# Substitutions in a nanobody against a Streptomyces I36 peptidase inhibitor

The target is a Streptomyces protein of peptidase inhibitor family I36, possibly a single domain of it. Its binding site combines a strand bearing aromatic, aliphatic and acidic side chains with neighbouring loops that add more aromatic rings.

Target sequence: MRSIRKVSALLAVTASVATLGLASSPAHAAVDYAGCRSGYVCIYPDASWNNSRPEHDYYTYGVHQLYDEFGVHRVFNNQTGGAVVRLCTDRAGRNCTASMGAFLYEDINLTPYNSIKLSTS

Starting nanobody sequence: QVQLVESGGGLVQAGGSLRLSCAASGFTFKINFMGWYRQAPGKQRELVAAIDPEGPAGYADFVKGRFTISRGNAKNTVYLQMNSLSVEDTAVYYCATLLRLSGPHSAEWYWGQGTQVTVSS

The two are predicted to dock like this:
């Protein structure tokens, strides 16, 4: 059985500082994982790692338009430096979800979203 | 609450092998990843290997090929088999997990106390 997390609702961003352990967060580049290169955000064709074959990847900060992304897709944030990703209903990167932090993935219904925004915070 | 307990560290000769174990408990949240980080004196904590319940293993470039991360039959248990160790692998090794906290897209790393690995020449 696969463990799948789905998030479809727009939620407020909450910045949290680790309260346990010795360090608050990793500062190094993430590893290449499931076909998503370190420093990238990747979208997969469905709610799975698709045999380590994402269908799209994004590197540069800013807004990237989404085309024909319907239904539930895995979105994996493999960015470095604590960079975040948001899904936005507007093609110009407006009306966005709460940010998703580095080395996280979500299985998200992409149908209402028309852009993805990569940023440092 | 969340507890991560590492074991299996110690002193080993260069070229030798060591197997680290991590047992996690106290979870009421879903886990995207479990993995191993390390921190040598005077350096930043760095990712060594990570594994998702349903995904492939991922490795930092510096350890690929020598180490193998795996999950045990018990939930929330991971292992790190380390072969061909060198003095540069000397560090405190931390088991880590990334848990989603309450609130949108809030996730925090939780760390064990660490286990010392010392590689002698």
């Amino acid at each position: 059985m696969r463990s799948i997390r789905k998030v479809s609702a727009l939620l407020a961003v909450t910045a949290s500082v680790a309260t346990l352990g010795l360090a608050s967060s990793p500062a190094h580049a993430a590893v290449d994982y499931a076909g998503c290169r370190s420093g990238y955000v990747c979208i997969y064709p469905d709610a799975s790692w698709n045999n380590s074959r994402p269908e799209h990847d994004y590197y540069t900060y800013g807004v990237h338009q989404l085309y024909d992304e319907f239904g539930v897709h895995r979105v994996f944030n493999n960015q470095t430096g604590g960079a975040v990703v948001r899904l936005c209903t507007d093609r110009a990167g407006r009306n966005c979800t709460a940010s998703m932090g580095a080395f996280l993935y979500e299985d998200i219904n992409l149908t209402p979203y028309n852009s993805i925004k990569l940023s440092t915070s | 609450q969340v507890q991560l307990v590492e074991s299996g560290g110690g002193l080993v000769q260069a070229g030798g092998s060591l197997r680290l174990s991590c047992a996690a408990s106290g979870f009421t949240f879903k886990i995207n990843f479990m993995g191993w980080y390390r921190q040598a004196p005077g350096k930043q904590r760095e990712l060594v290997a990570a594994i998702d319940p349903e995904g492939p293993a991922g490795y930092a470039d510096f350890v690929k090929g020598r180490f193998t991360i795996s999950r045990g039959n018990a939930k929330n248990t991971v292992y790190l088999q380390m072969n061909s160790l060198s003095v540069e692998d000397t560090a405190v090794y931390y088991c880590a997990t990334l848990l989603r906290l309450s609130g949108p897209h809030s996730a925090e790393w939780y760390w064990g106390q660490g286990t010392q690995v010392t590689v002698s020449s």

Every structure and binding outcome here comes from computational prediction, and none is measured. Residues are numbered sequentially along each chain, not by an antibody scheme.

## F33->K

True or false: with F33->K in CDR1, the binder is predicted to bind less well than the starting design? True, far less well.

The binder's F33 sits among the rings of target Y33, F76, F103 and Y105. With lysine, no reliable binding arrangement emerges, probably because a flexible, charged chain is a poor replacement for a flat ring in this aromatic cluster.

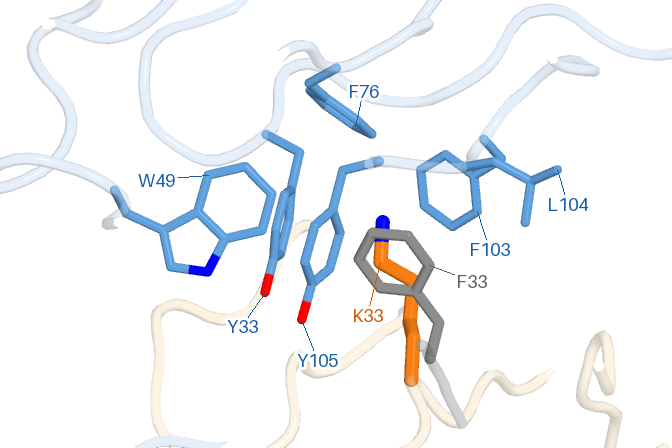
F33->K is laid onto the earlier pose, with the old side chain gray, the new one orange and target residues, including Y33, F76, F103 and Y105, blue. Here and below, any dashes link polar atoms that lie close in one sampled model; the discussion ignores those that don't recur across predictions.

## Y59->F

Does Y59->F in CDR2 weaken or strengthen the modelled association with the target? It weakens it.

The binder's Y59 only grazes target V31, yet removing its hydroxyl leaves the binder's placement uncertain. So light a contact does not explain the loss.

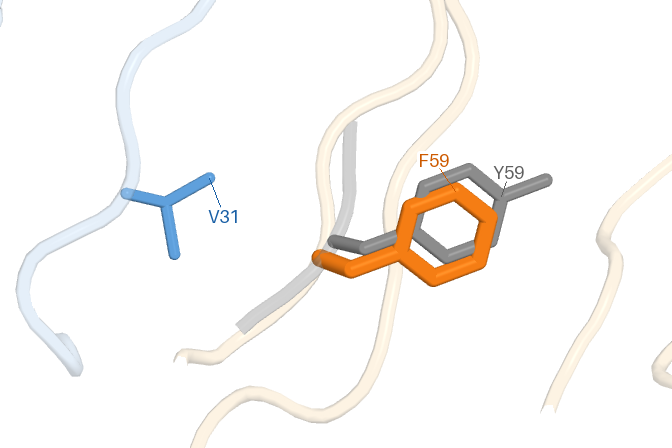
Y59->F is shown beside target V31.

## P56->M

What verdict would you give P56->M in CDR2? Unfavourable: predicted binding falls sharply.

The binder's P56 rests against target Y33, A34 and W49 and makes a backbone hydrogen bond to that tyrosine. The methionine variant has no dependable fit. Compact, rigid proline may hold the loop in shape where a long, flexible side chain cannot.

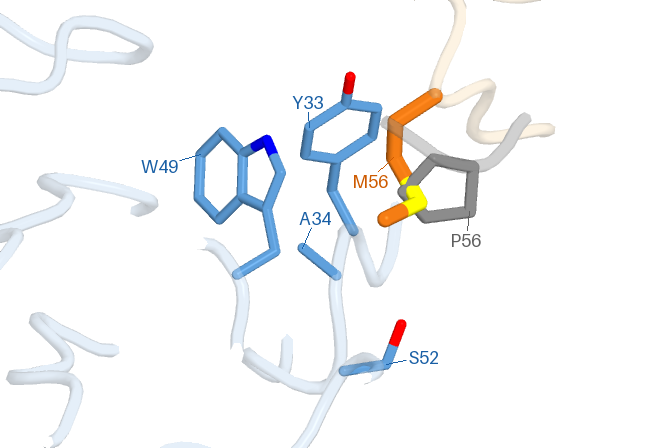
P56->M is shown with target Y33, A34, W49 and S52.

## R100->I

Could you check whether R100->I in CDR3 gives the target a stronger partner than the starting design? No, it is predicted to give a much weaker one.

The binder's R100 forms a salt bridge with target E106. Isoleucine has no charge to offer that carboxylate, which may be why the variant cannot be placed with confidence.

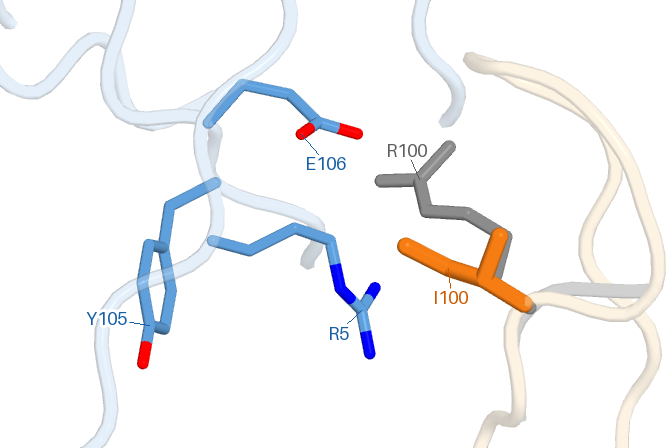
R100->I is laid onto the earlier pose near target R5, Y105 and E106.

## N32->W, D52->M and E54->W

Do N32->W in CDR1 and D52->M and E54->W in CDR2 make a better binder? No, the prediction is for a far worse one.

The binder's D52 hydrogen-bonds to target W49 and Y105 and has a backbone hydrogen bond to target Y33. Binder N32 just brushes target L104 and Y105, as binder E54 does target W49. The variant yields no convincing complex. Lost polar contacts or crowding by the tryptophans could be responsible, but no single substitution can be blamed.

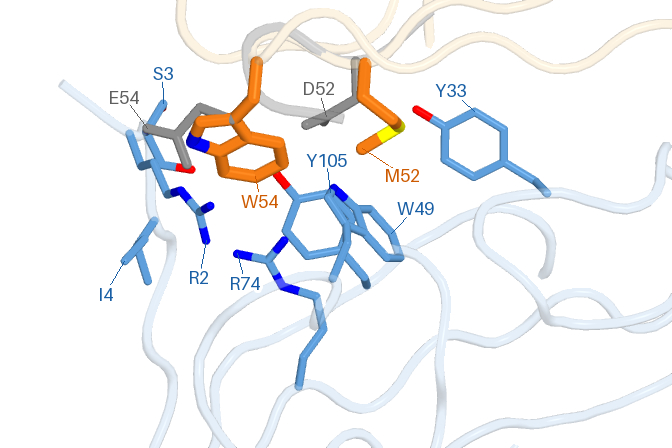
D52->M and E54->W are laid onto the earlier pose, with target residues including Y33, W49, R74 and Y105.

## N32->S

True or false: with N32->S alone, expected binding falls below that of the starting design? True, by a wide margin.

Serine is still polar, only shorter, yet the binder no longer finds a well-defined position. The asparagine's faint contact with target L104 and Y105 does not account for this, though it might help shape CDR1.

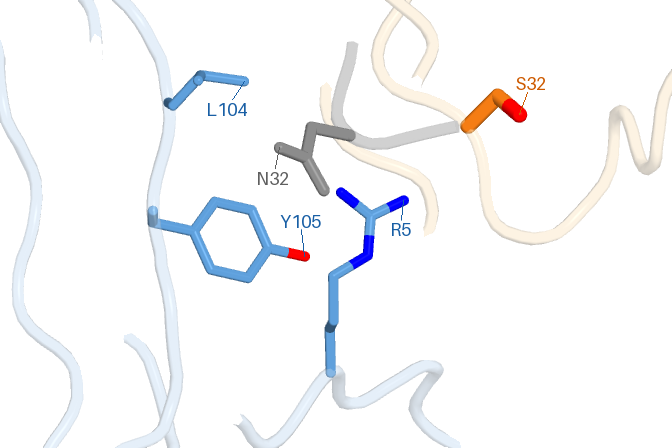
N32->S is laid onto the earlier pose beside target R5, L104 and Y105.

## R100->K

Does R100->K in CDR3 weaken or strengthen the computed association? It strengthens it greatly, and this variant becomes the best design so far.

The pose shifts. In place of arginine's salt bridge with target E106, lysine lies against target L104 and hydrogen-bonds to the backbone of target Y105. The binder's H105 also gains a backbone hydrogen bond to target E106. The salt bridge thus seems dispensable, and what isoleucine lacks here may be length and a polar tip.

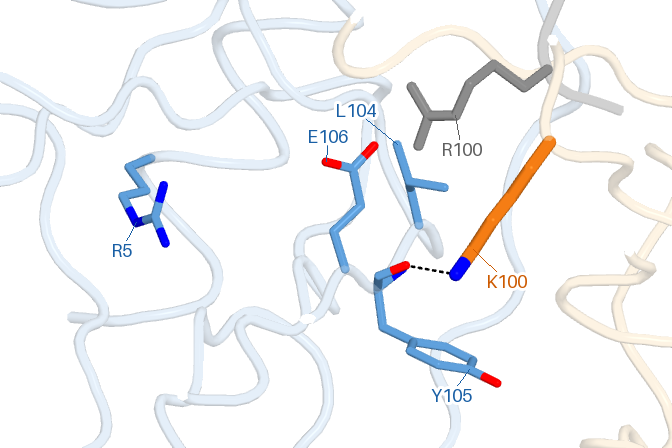
R100->K is shown with target R5, L104, Y105 and E106.

## F33->K alongside K100

What is the verdict on F33->K now that the binder carries K100? Unfavourable: modelled binding drops far below the best design so far.

In the shifted pose, the binder's F33 touches target Y33, W49, F76, F103 and Y105. Lysine again leaves no trustworthy arrangement, suggesting that the altered CDR3 cannot compensate for a charge among these rings.

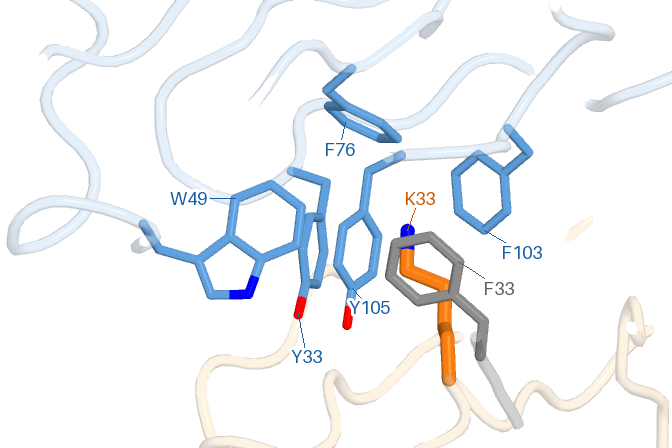
F33->K is laid onto the earlier pose among target Y33, W49, F76, F103 and Y105.

## A57->T

Would A57->T in CDR2 give the target a stronger partner than the best design so far? Yes, it is predicted to, and T57 is carried forward with K100.

Alanine skims target Y33, and threonine only skims target D32 and Y33. The clearer changes lie nearby: binder A50 and D52 settle against target Y33, and D52 adds a hydrogen bond to it. Meanwhile, binder F33 loses contact with target Y33, W49 and Y105. The benefit may be indirect, with the branched threonine adjusting how CDR2 sits.

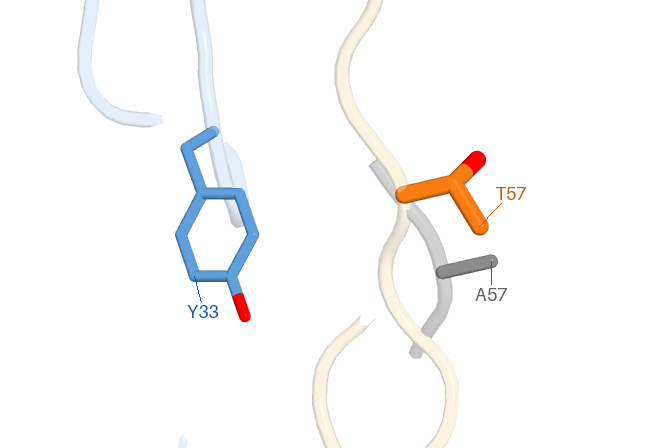
A57->T is shown beside target Y33.

## G58->I

Does G58->I in CDR2 make this a better binder? No, it is expected to make a much worse one.

The binder's G58 lies just within reach of target V31, D32 and Y33. With isoleucine, the complex cannot be modelled reliably. There may be no room for the side chain, or the loop may need glycine's backbone freedom.

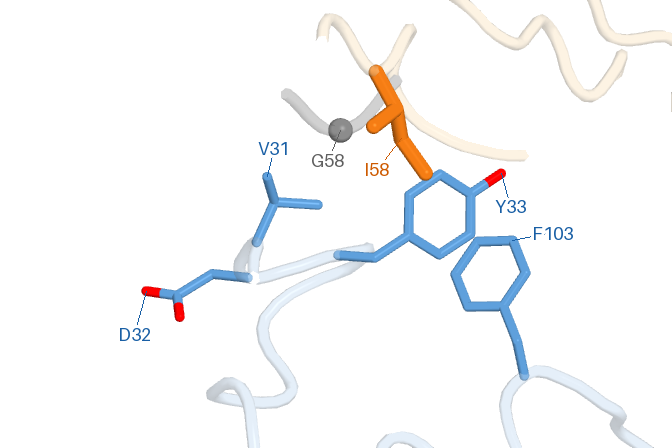
G58->I is shown with target V31, D32, Y33 and F103.

## L98->F, K100->R and H105->F

True or false: with L98->F, K100->R and H105->F in CDR3, the binder no longer matches the best design so far? False: it is predicted to bind better, and all three substitutions are kept.

The pose shifts again. The binder's H105 contacts target A98, S99, M100 and E106, hydrogen-bonding to the last. Phenylalanine keeps target M100 and E106, has a backbone hydrogen bond to that glutamate, and reaches target V75, V85, R86, L87 and I108. This largely hydrophobic patch plausibly suits a nonpolar ring.

At binder position 98, leucine touches target F103 and L104, whereas phenylalanine touches target L104 and Y105. At position 100, lysine's contacts with target L104 and Y105 give way to arginine's salt bridge with target E106 and hydrogen bond to the backbone of target D107.

Elsewhere, binder F33, Q44 and L47 pick up target Y105, A27 and F103, respectively. Binder D52 loses its hydrogen bond to target W49, and binder E54 loses that ring and a salt bridge with target R74. The gain belongs to the combination, so it does not show that arginine is now preferable to lysine.

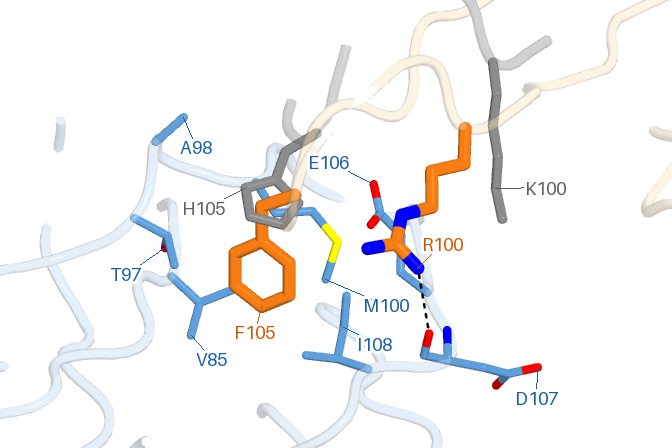
H105->F and K100->R are shown with target residues including V85, M100, E106, D107 and I108.

## P56->K, F98->V and F105->I

Do P56->K in CDR2 and F98->V and F105->I in CDR3 weaken or strengthen the predicted association? They weaken it severely.

The variant removes the proline beside target Y33, A34 and W49, the ring against target L104 and Y105, and the ring in the hydrophobic patch. No credible pose remains. Smaller branched side chains may cover these surfaces poorly, and lysine may loosen CDR2, but their effects cannot be separated here.

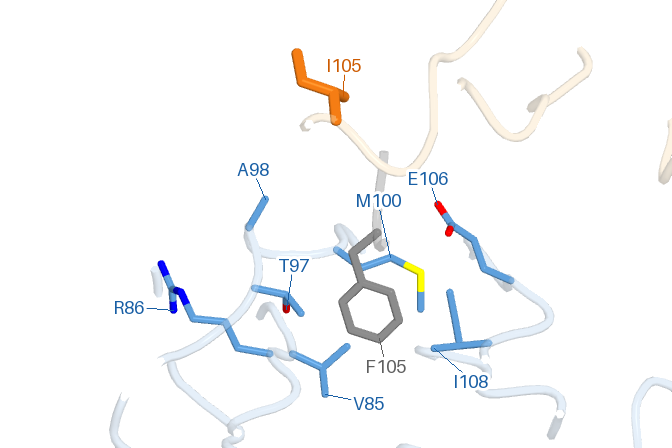
F105->I is laid onto the earlier pose, with target residues including V85, R86, M100, E106 and I108.

## F33->H, I51->L and F98->V

How would you judge F33->H, I51->L and F98->V, one in each CDR? Unfavourably: computed binding is far below the best design so far.

At binder position 33, phenylalanine meets target F103 and Y105, while histidine meets target Y33 and Y105. Either residue at binder position 51 only grazes target Y33. Binder V98 keeps target L104 but loses Y105.

The binder's D52 gives up packing with both target tyrosines and a hydrogen bond to target Y33, while it and binder E54 gain hydrogen bonds to target W49. Poorer aromatic packing is a plausible cause, though no substitution is isolated.

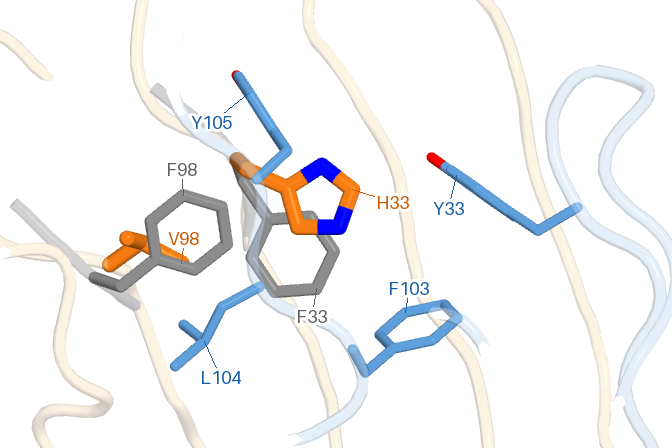
F33->H and F98->V are shown with target Y33, F103, L104 and Y105, with the old binder laid onto the new pose.

## P56->V, F98->V and R100->K

Could you check whether P56->V, F98->V and R100->K give the target a stronger partner than the best design so far? No, the modelled partner is far weaker.

In a shifted pose, binder V56 preserves proline's contacts. Binder K100 keeps the salt bridge with target E106 but lacks arginine's bond to the backbone of target D107. Binder positions 98 and 33 both lose target Y105, and binder D52 trades some contact with target Y33 for a hydrogen bond to target W49. Lysine's earlier benefit may depend on its neighbours, or may be masked by the valines.

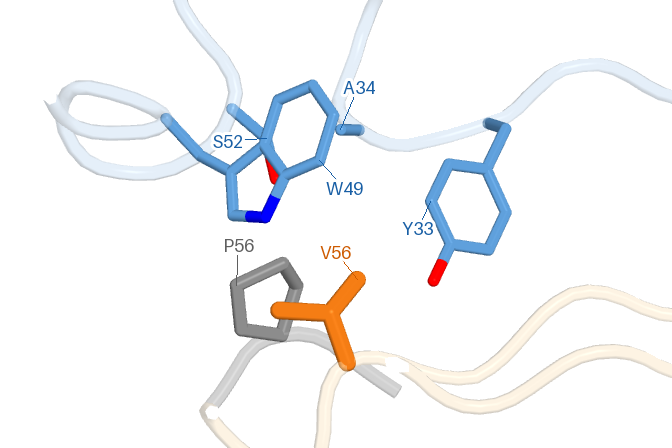
P56->V is shown with target Y33, A34, W49 and S52.

## F98->V

Does F98->V by itself make a better binder? No, it is predicted to make a far worse one.

Valine retains target L104 but loses target Y105. As the pose shifts, binder F33 and D52 also stop packing against that tyrosine, and D52 stops packing against target Y33. New contacts from binder D52 and E54 to target W49, and a salt bridge from E54 to target R74, do not compensate.

The ring at position 98 appears to help seat the other loops. This substitution could explain much of the loss in the combinations containing it, although their other changes are not necessarily harmless.

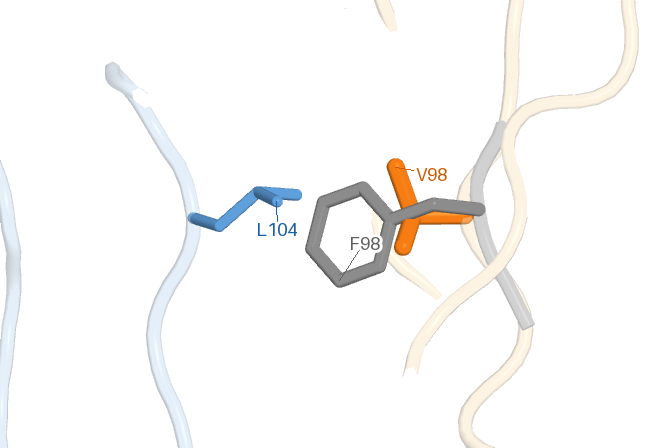
F98->V is shown beside target L104, with the old binder laid onto the new pose.

## The resulting design

Which design comes out best overall? It is the one carrying A57->T, L98->F and H105->F, with position 100 back at its original arginine. It is predicted to bind far better than the start, with a confidently modelled interface.

Final sequence: QVQLVESGGGLVQAGGSLRLSCAASGFTFKINFMGWYRQAPGKQRELVAAIDPEGPTGYADFVKGRFTISRGNAKNTVYLQMNSLSVEDTAVYYCATFLRLSGPFSAEWYWGQGTQVTVSS

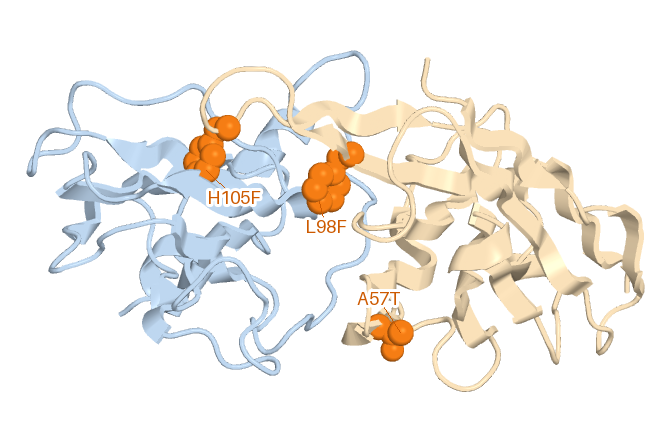
The whole final complex is shown with the target pale blue, the binder pale orange and side chains that differ from the start as orange spheres.

## What does this target want from a binder?

The predictions favour a CDR3 that follows the target strand from F103 to I108. Binder F98 and W109 cover target F103, L104 and Y105, binder F105 occupies the hydrophobic patch, and binder residues 105 to 107 make backbone hydrogen bonds to target E106. Binder position 100 suits a long, positive side chain, with the choice of lysine or arginine possibly depending on context.

In the binder's other loops, they favour phenylalanine at 33 against the target's aromatic rings, hydrogen-bonding aspartate at 52 and compact proline at 56 beside target Y33 and W49, then threonine at 57 and glycine at 58. The case for D52 and F105 rests on contacts and combined substitutions only.

They disfavour lysine at binder position 33, methionine at 56, isoleucine at 58 or 100, and valine at 98. They also favour keeping binder N32 and Y59, where even conservative substitutions lower predicted binding despite minimal contact with the target.